Scientist: A tryptophan on a helix marks our site on RusA, a crossover junction endodeoxyribonuclease from Kushneria konosiri.

The target sequence is: MEAPAREGGPMITLSMPYPPSTNRLWRSARTNGKTKVLSSDEAKRFYSHAAVAIAEQGARGRKLAGPIEMTVTLYPRNRAKFDIDNRLKSLLDAFTKSAVWIDDSQVQRITVERAEEIVKEGRCIVTISTIGERS

The starting nanobody is: QVQLVESGGGLVQAGGSLRLSCAASGSTSRIYGMGWYRQAPGKQRDFLAVIFSLGSTDYADSVKGRFTISRDNAKNTAYLQMNSLKVEDTAVYYCAAELFSMSDELYWGQGTQVTVSS

The predicted pose of the binder on its target:
């Protein structure tokens, strides 16, 4: 699936592994210490697969500068309910770790949607655009 | 780099209501989630509610239907509306924030006392 180019700056479209939610951090924080968002195995798998996907699709080290607009389409792995909002942090952290941009504070606009299609293991499609002059 | 200041705690009769506020300052544009915990004497700090930047929420089962979390992004403030309070709700209530970062940690306020009398 390929979205049409948006007006403005360069556009990158990436197929990404299904990002884990952050609800586990909130529910597992019982002291003032650090708490992992996910089990170490799930988190390791996601960030490892994300880094490989970003590199293989040519986005590692792009260090996009300036304000960024981002569109995320989530393809869930089953019909279980989930909130689309609480998966964004892991995804943004993966892009920052692979230096797709300089810092995730550059992201000024995010559009997130849940697809009706169920995909084994889940996945998401991410479009990243720099916000610039319109041509 | 975020400071959180809770307010709105105090003494309230059972069956009553109270609204807590948590004002954030500092790097507030980096706040992804804001939420509330509470800790009664001798007990663990328990999760109550969280609200994320796009408005989705999650609640502990023990407070569903009685507590409502909300957020005013212009004021960088989260609120916890607590209705139908019970003596068992007596605790120190803590605000917490989750930032966009490589670190999986929460930032904490200093807490505000809520006391529910029968």
């Amino acid at each position: 699936m390929e979205a049409p180019a948006r007006e403005g700056g360069p556009m990158i479209t990436l197929s990404m592994p299904y990002p884990p939610s952050t609800n586990r951090l909130w529910r597992s924080a019982r002291t003032n210490g650090k708490t992992k968002v996910l089990s170490s195995d799930e988190a390791k798998r996601f960030y490892s697969h994300a880094a490989v996907a970003i590199a293989e699709q040519g986005a590692r080290g792009r260090k996009l500068a300036g304000p960024i607009e981002m569109t995320v389409t989530l393809y869930p792995r089953n019909r279980a309910k989930f909130d689309i909002d609480n998966r964004l942090k892991s995804l943004l952290d993966a892009f920052t770790k692979s230096a797709v941009w300089i810092d995730d504070s550059q992201v000024q606009r995010i559009t997130v949607e849940r697809a009706e299609e169920i995909v084994k293991e889940g996945r998401c499609i991410v479009t990243i655009s720099t916000i610039g002059e319109r041509s | 780099q975020v400071q959180l200041v809770e307010s709105g705690g105090g003494l309230v009769q059972a069956g009553g209501s109270l609204r807590l506020s948590c004002a954030a300052s500092g790097s507030t544009s980096r706040i992804y989630g804001m939420g509330w915990y509470r800790q009664a004497p001798g007990k663990q700090r328990d999760f109550l509610a969280v609200i994320f930047s796009l408005g989705s929420t999650d609640y502990a089962d023990s407070v569903k239907g009685r507590f409502t979390i909300s957020r005013d992004n212009a004021k960088n403030t989260a609120y916890l509306q607590m209705n139908s309070l019970k003596v068992e709700d007596t605790a120190v209530y803590y605000c917490a924030a989750e930032l966009f970062s490589m670190s999986d940690e929460l930032y904490w306020g200093q807490g505000t006392q809520v006391t529910v009398s029968s």

Numbering is sequential along each chain, with no antibody scheme. How are the changes judged?

Colleague: Their effects are inferred from a prediction model's score for the interface, so structures and outcomes alike are computed rather than measured. Changed residues are always the binder's, and the partners they touch are the target's.

Scientist: What does Tyr32→Ala + Phe52→His do, in CDR1 and CDR2?

Colleague: The starting design cannot be placed reliably, so its contacts are unknown. The variant ranks higher and becomes the running best. His52 hydrogen-bonds to Asn23 and rests against Asn86, while Ala32 has no consistent partner. A polar ring plausibly suits those amides, though neither change is isolated.

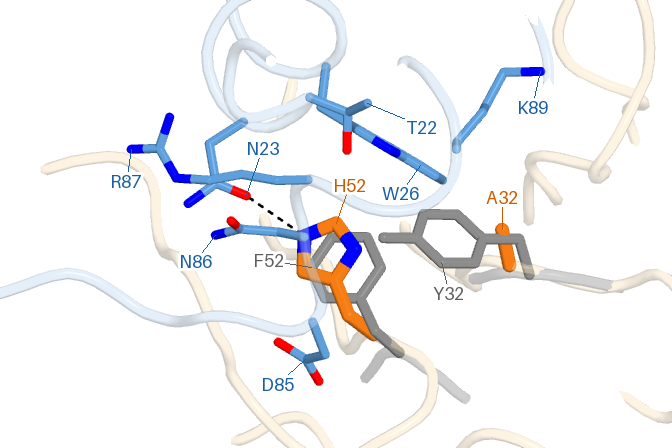
Phe52→His + Tyr32→Ala, with old side chains gray, new ones orange, and target residues including Asn23, Trp26 and Asn86 blue. Here and below, any dashes link polar atoms that lie close in one sampled model; a bond that most other predictions lack is treated as absent in the text.

Scientist: And Ser53→Phe in CDR2, with Ser101→Gly + Asp104→Ser in CDR3?

Colleague: Ser53 grazes Asp85, Ser101 makes backbone hydrogen bonds to target Lys89 and Asp104, and the binder's own Asp104 lies near Asp93. This variant is superior by the score and is carried forward. Phe53 makes a backbone bond to Asp85, as Gly101 does to target Asp93 and Asp104. Ser104 only brushes the target, but removing a repulsion between acids may contribute.

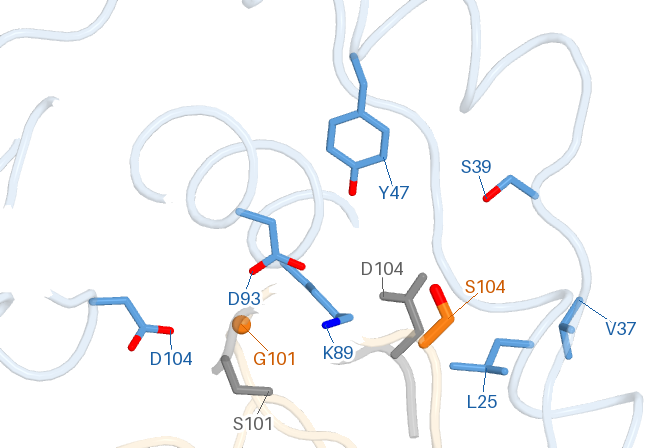
Asp104→Ser + Ser101→Gly beside target Lys89, Asp93 and Asp104.

Scientist: What about Gly101→Leu + Ser103→Gly?

Colleague: Gly101 has those backbone bonds, and Ser103 has one to Lys89. The pair ranks lower. Leu101 keeps the Asp93 bond but now only presses against target Asp104, along with Thr96; Gly103 still bonds to Lys89. Some CDR2 packing disappears, so the added bulk may shift the binder.

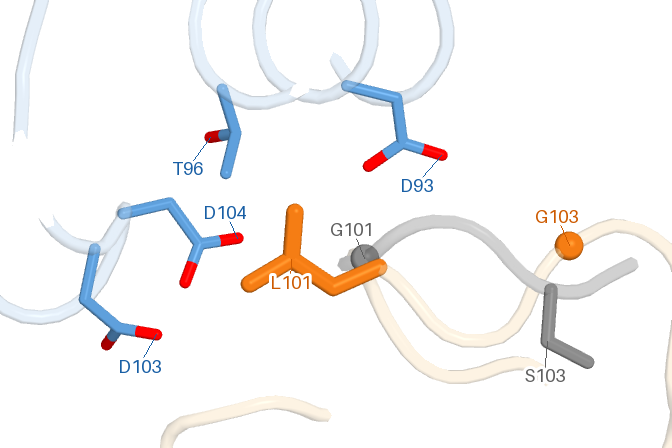
Gly101→Leu + Ser103→Gly near target Asp93, Thr96 and Asp104.

Scientist: How does Gly35→Ile fare?

Colleague: This CDR1 glycine lightly touches Trp26. The variant ranks far lower, and no reliable binding arrangement emerges. There is probably no room for a branched side chain, either beside the tryptophan or within the nanobody.

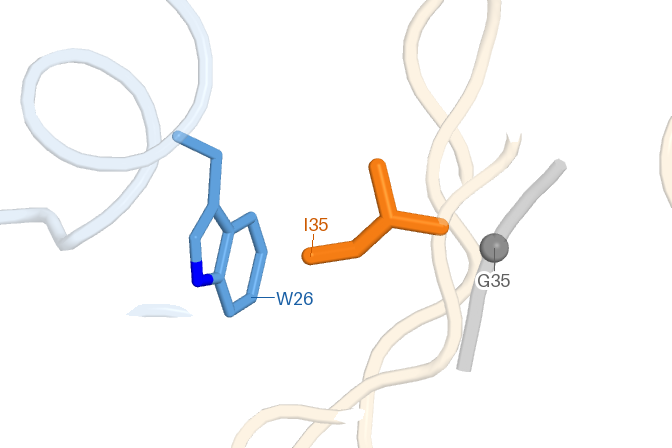
Gly35→Ile beside target Trp26.

Scientist: Suppose we take His52→Phe + Gly101→Ser?

Colleague: His52 bonds to Asn23 and lies against Asp85 and Asn86; Gly101 bonds to target Asp93 and Asp104. The ranking is about level, and the running best stays. Phe52 trades the hydrogen bond for packing that includes Trp26, while Ser101 makes backbone bonds to Lys89 and Asp93. Either ring may serve at 52, unless the changes offset each other.

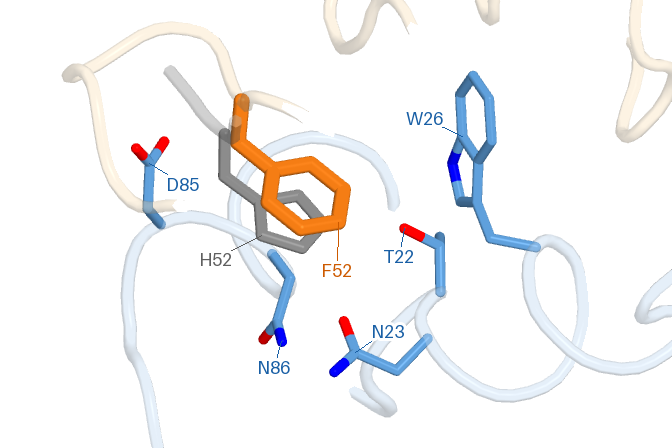
His52→Phe among target Asn23, Trp26, Asp85 and Asn86.

Scientist: What of Glu98→Gln + Gly101→Ser + Glu105→Thr, all in CDR3?

Colleague: Glu98 hydrogen-bonds to Trp26 and also touches Thr22, Leu25 and Lys89. Gly101 bonds as before, and Glu105 forms a salt bridge with Lys36. By the score, the result is inferior. Gln98 retains Trp26 and Lys89, Ser101 bonds to Lys89 instead of the acids, and Thr105 has no lasting contact. Losing negative charge near the target's lysines could explain it.

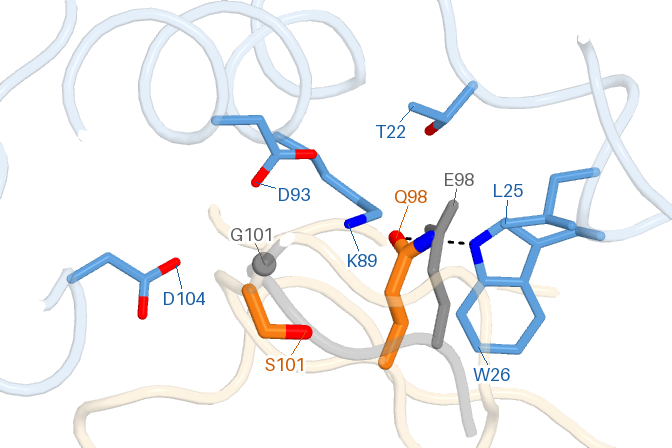
Glu98→Gln + Gly101→Ser with target Trp26, Lys89 and Asp93.

Scientist: And Phe53→Tyr + Ala97→Pro + Glu105→Leu?

Colleague: Phe53 has its backbone bond to Asp85, Ala97 skims Trp26, and Glu105 pairs with Lys36. This combination is far inferior, with no dependable placement. Proline may distort the base of CDR3, and leucine cannot form a salt bridge, but the causes cannot be separated.

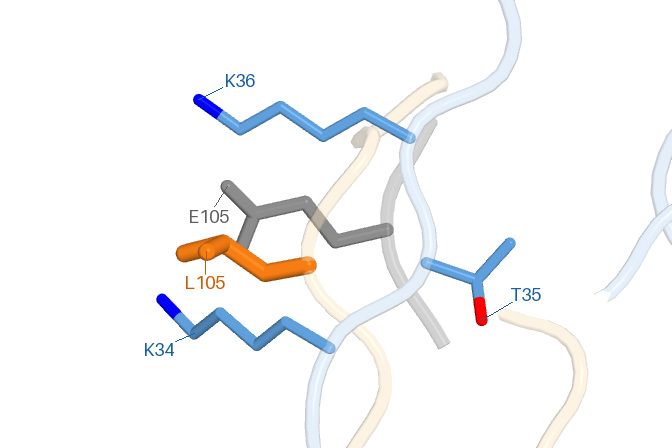
Glu105→Leu, laid onto the earlier design's pose, near target Lys34, Thr35 and Lys36.

Scientist: What happens with Leu54→Ile + Tyr59→Ser in CDR2?

Colleague: Leu54 makes a backbone bond to Asp85 and nestles against Leu88 and Val112; Tyr59 has a backbone bond to Arg27. It is roughly a tie, so neither change is kept. Ser59 preserves its bond, suggesting that link needs no ring. Ile54 loses Val112 and the loop loses backbone bonds to Asp85, perhaps balanced by new contacts such as a salt bridge from binder Glu98 to Lys89.

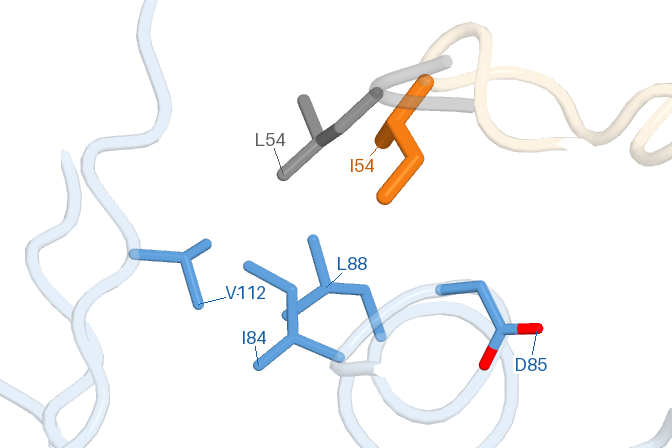
Leu54→Ile against target Asp85, Leu88 and Val112.

Scientist: How about Thr28→Ser in CDR1?

Colleague: Thr28 has no regular partner on the target. The variant ranks higher and becomes the running best. Ser28 has no partner either. Binder Arg30 exchanges salt bridges with target Asp103 and Asp104 for a hydrogen bond to the Val107 backbone, but the contacts do not clearly explain the gain.

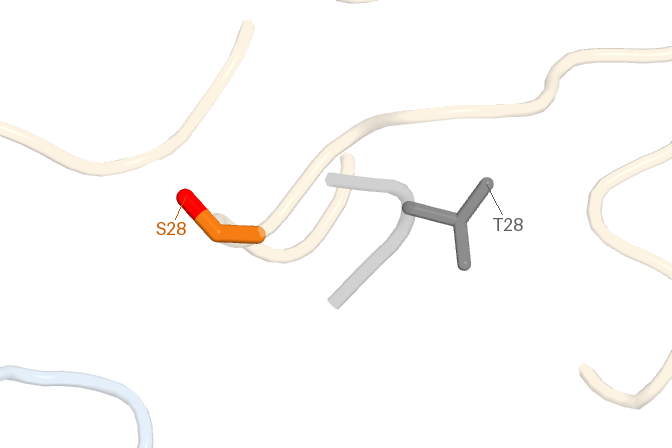
Thr28→Ser, with the old binder laid onto the new pose and no target residue close enough to draw.

Scientist: What comes of Ala97→Phe + Met102→Ile in CDR3?

Colleague: Ala97 skims Trp26, and Met102 leans on Lys97. The pair is superior by the score, and both are carried forward. Ile102 keeps that packing and adds a backbone bond to Lys97, while Phe97 still only grazes Trp26. The new bond may help, or the loop may be better supported, even though binder Glu98 loses its hydrogen bond to Trp26.

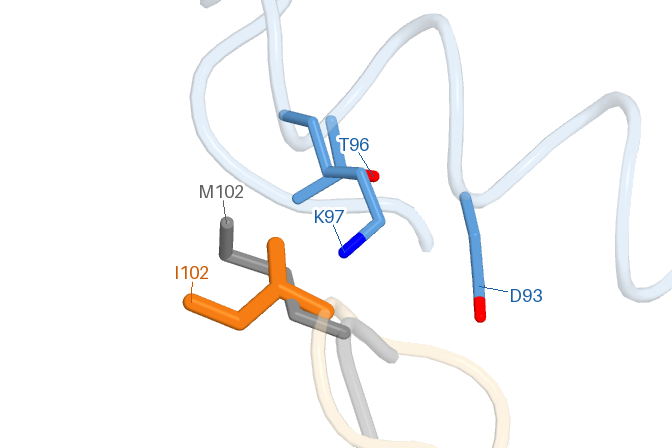
Met102→Ile near target Asp93, Thr96 and Lys97.

Scientist: And Gly33→Leu + Ser56→Lys + Phe100→Tyr, one in each loop?

Colleague: Gly33 brushes Trp26, Ser56 hydrogen-bonds to Asp83 and Asp85, and Phe100 sits among target Leu88, Lys89, Leu92 and Asp104. The variant ranks far lower and cannot be positioned with confidence. Crowding near the tryptophan, losing serine's short-range bonds or pushing a hydroxyl against leucines could each be responsible.

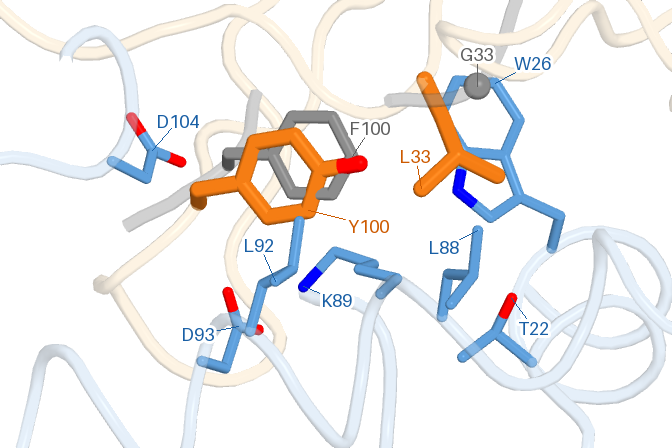
Phe100→Tyr + Gly33→Leu with target Trp26, Leu88, Lys89 and Leu92.

Scientist: Where does Arg30→Tyr + His52→Ser land?

Colleague: Arg30 bonds to the backbone of Ser105 and Val107, and His52 spans Asn23, Asp85 and Asn86. This one is far inferior to the running best. Tyr30 holds only Val107, and Ser52 only bonds to Asp85. Serine may be too small to replace a ring, though the lost Ser105 contact could matter too.

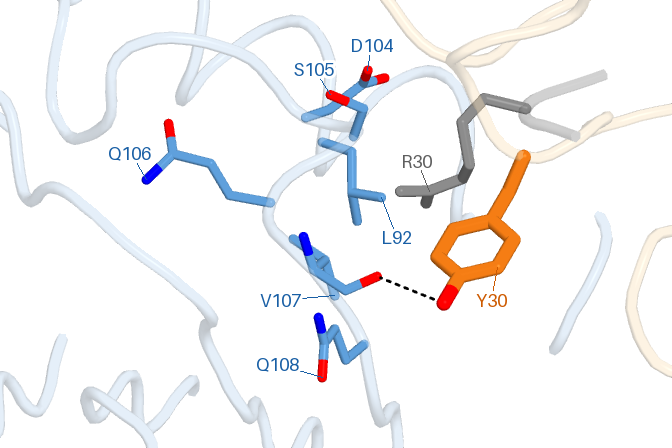
Arg30→Tyr beside target Asp104, Ser105 and Val107.

Scientist: What about Leu54→Phe + Ser103→Gln?

Colleague: Leu54 touches Asp85, Leu88 and Val112, and Ser103 has its backbone bond to Lys89. Together the changes rank lower. Phe54 reaches Ile110 instead of Val112, and Gln103 gives up Lys89 to lie against Tyr47 and Lys97. Either a poorer fit at 54 or the missing bond might account for it.

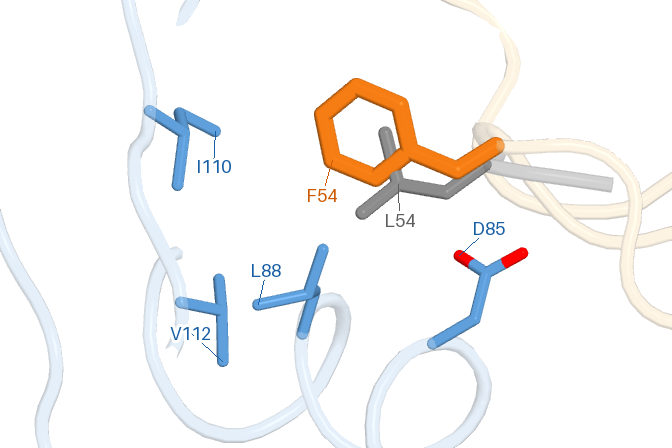
Leu54→Phe among target Asp85, Leu88, Ile110 and Val112.

Scientist: And His52→Asn + Phe53→Ser + Glu98→Leu?

Colleague: His52 bonds to Asn23, Phe53 meets Asp85 and Ile110, and Glu98 rests on Trp26 and Lys89. The score puts this variant far lower. Asn52 bonds to Asp85 and Asn86, Ser53 merely grazes Leu88, and Leu98 keeps the packing and adds Thr22. CDR2 loses backbone bonds to Asp85, so its rings may help seat the loop, although the charge at 98 is also gone.

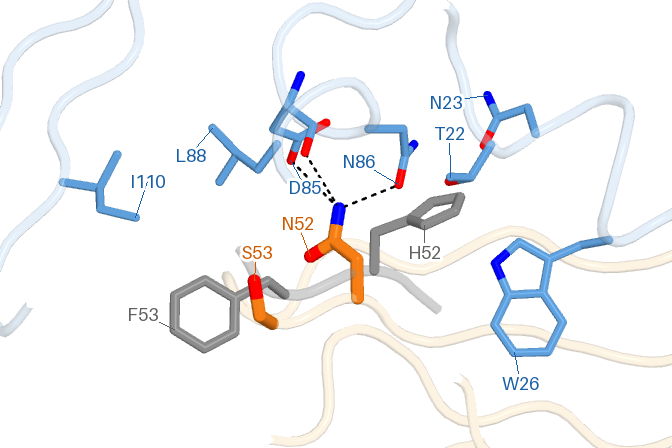
His52→Asn + Phe53→Ser near target Asn23, Asp85, Asn86 and Ile110.

Scientist: What does Glu98→Arg do alone?

Colleague: Glu98 lies against Trp26 and Lys89. Arginine is inferior by the score. It touches the same residues but brings positive charge close to Lys89. A preference for an acid here would also fit the glutamine and leucine variants.

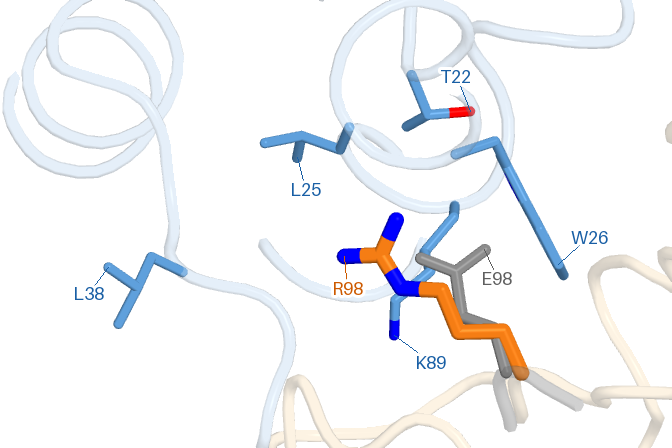
Glu98→Arg beside target Trp26 and Lys89.

Scientist: How does Ala96→Lys + Glu98→Tyr + Gly101→Arg fare?

Colleague: Ala96 just reaches Trp26, Glu98 meets Trp26 and Lys89, and Gly101 has a backbone bond to Asp93. The variant ranks far lower, leaving no trustworthy contacts to read. Added bulk and positive charge near target Trp26 and Lys89 are plausible causes.

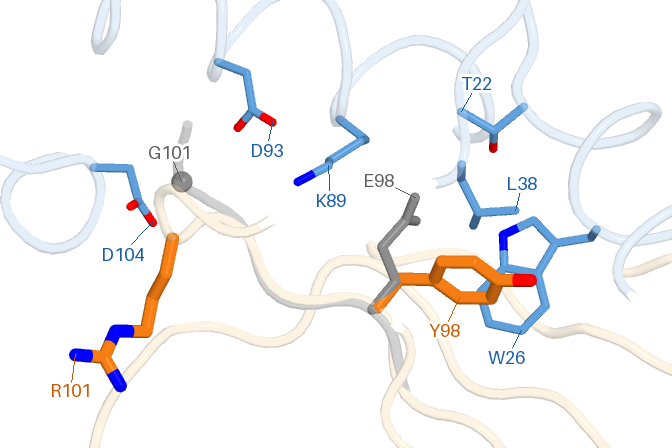
Glu98→Tyr + Gly101→Arg, laid onto the earlier design's pose, near target Trp26, Lys89 and Asp93.

Scientist: Which design is best overall?

Colleague: It carries Thr28→Ser + Tyr32→Ala + Phe52→His + Ser53→Phe + Ala97→Phe + Ser101→Gly + Met102→Ile + Asp104→Ser. It ranks far higher than the start, with a confidently predicted interface.

Its sequence is: QVQLVESGGGLVQAGGSLRLSCAASGSSSRIAGMGWYRQAPGKQRDFLAVIHFLGSTDYADSVKGRFTISRDNAKNTAYLQMNSLKVEDTAVYYCAFELFGISSELYWGQGTQVTVSS

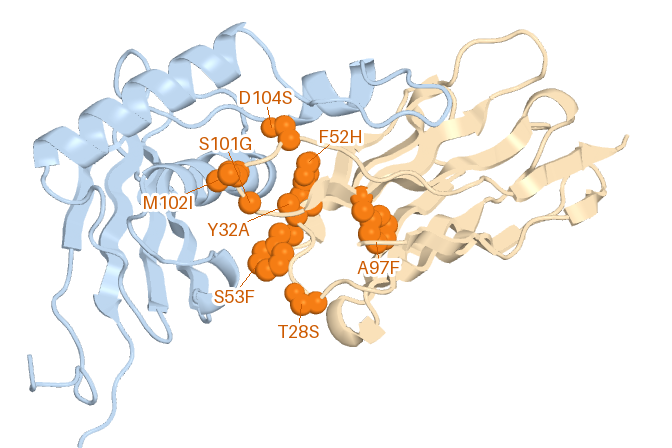
The whole final complex, with the target pale blue, the binder pale orange, and side chains that differ from the start as orange spheres.

Scientist: So what does this target want from a binder?

Colleague: The predictions favor surrounding target Trp26 with the binder's aromatic and aliphatic Tyr37, Phe47, Val50 and Leu106, while keeping glycine at 35 and glutamate at 98, next to target Lys89. In CDR2, they favor rings at 52 and 53, an aliphatic residue at 54 against Leu88, and serine at 56, with the loop hydrogen-bonding around Asp85.

Binder Arg30 reaches the target's backbone and Phe100 covers Leu88 and Leu92, while Gly101, Ile102 and Ser103 make backbone bonds along the helix from Lys89 to Lys97.

The clearest things to avoid in the binder are bulk at 35 and positive charge at 98. Grouped changes suggest, less firmly, also avoiding large residues at 33 and 101, proline at 97, an acid at 104 and loss of the acid at 105.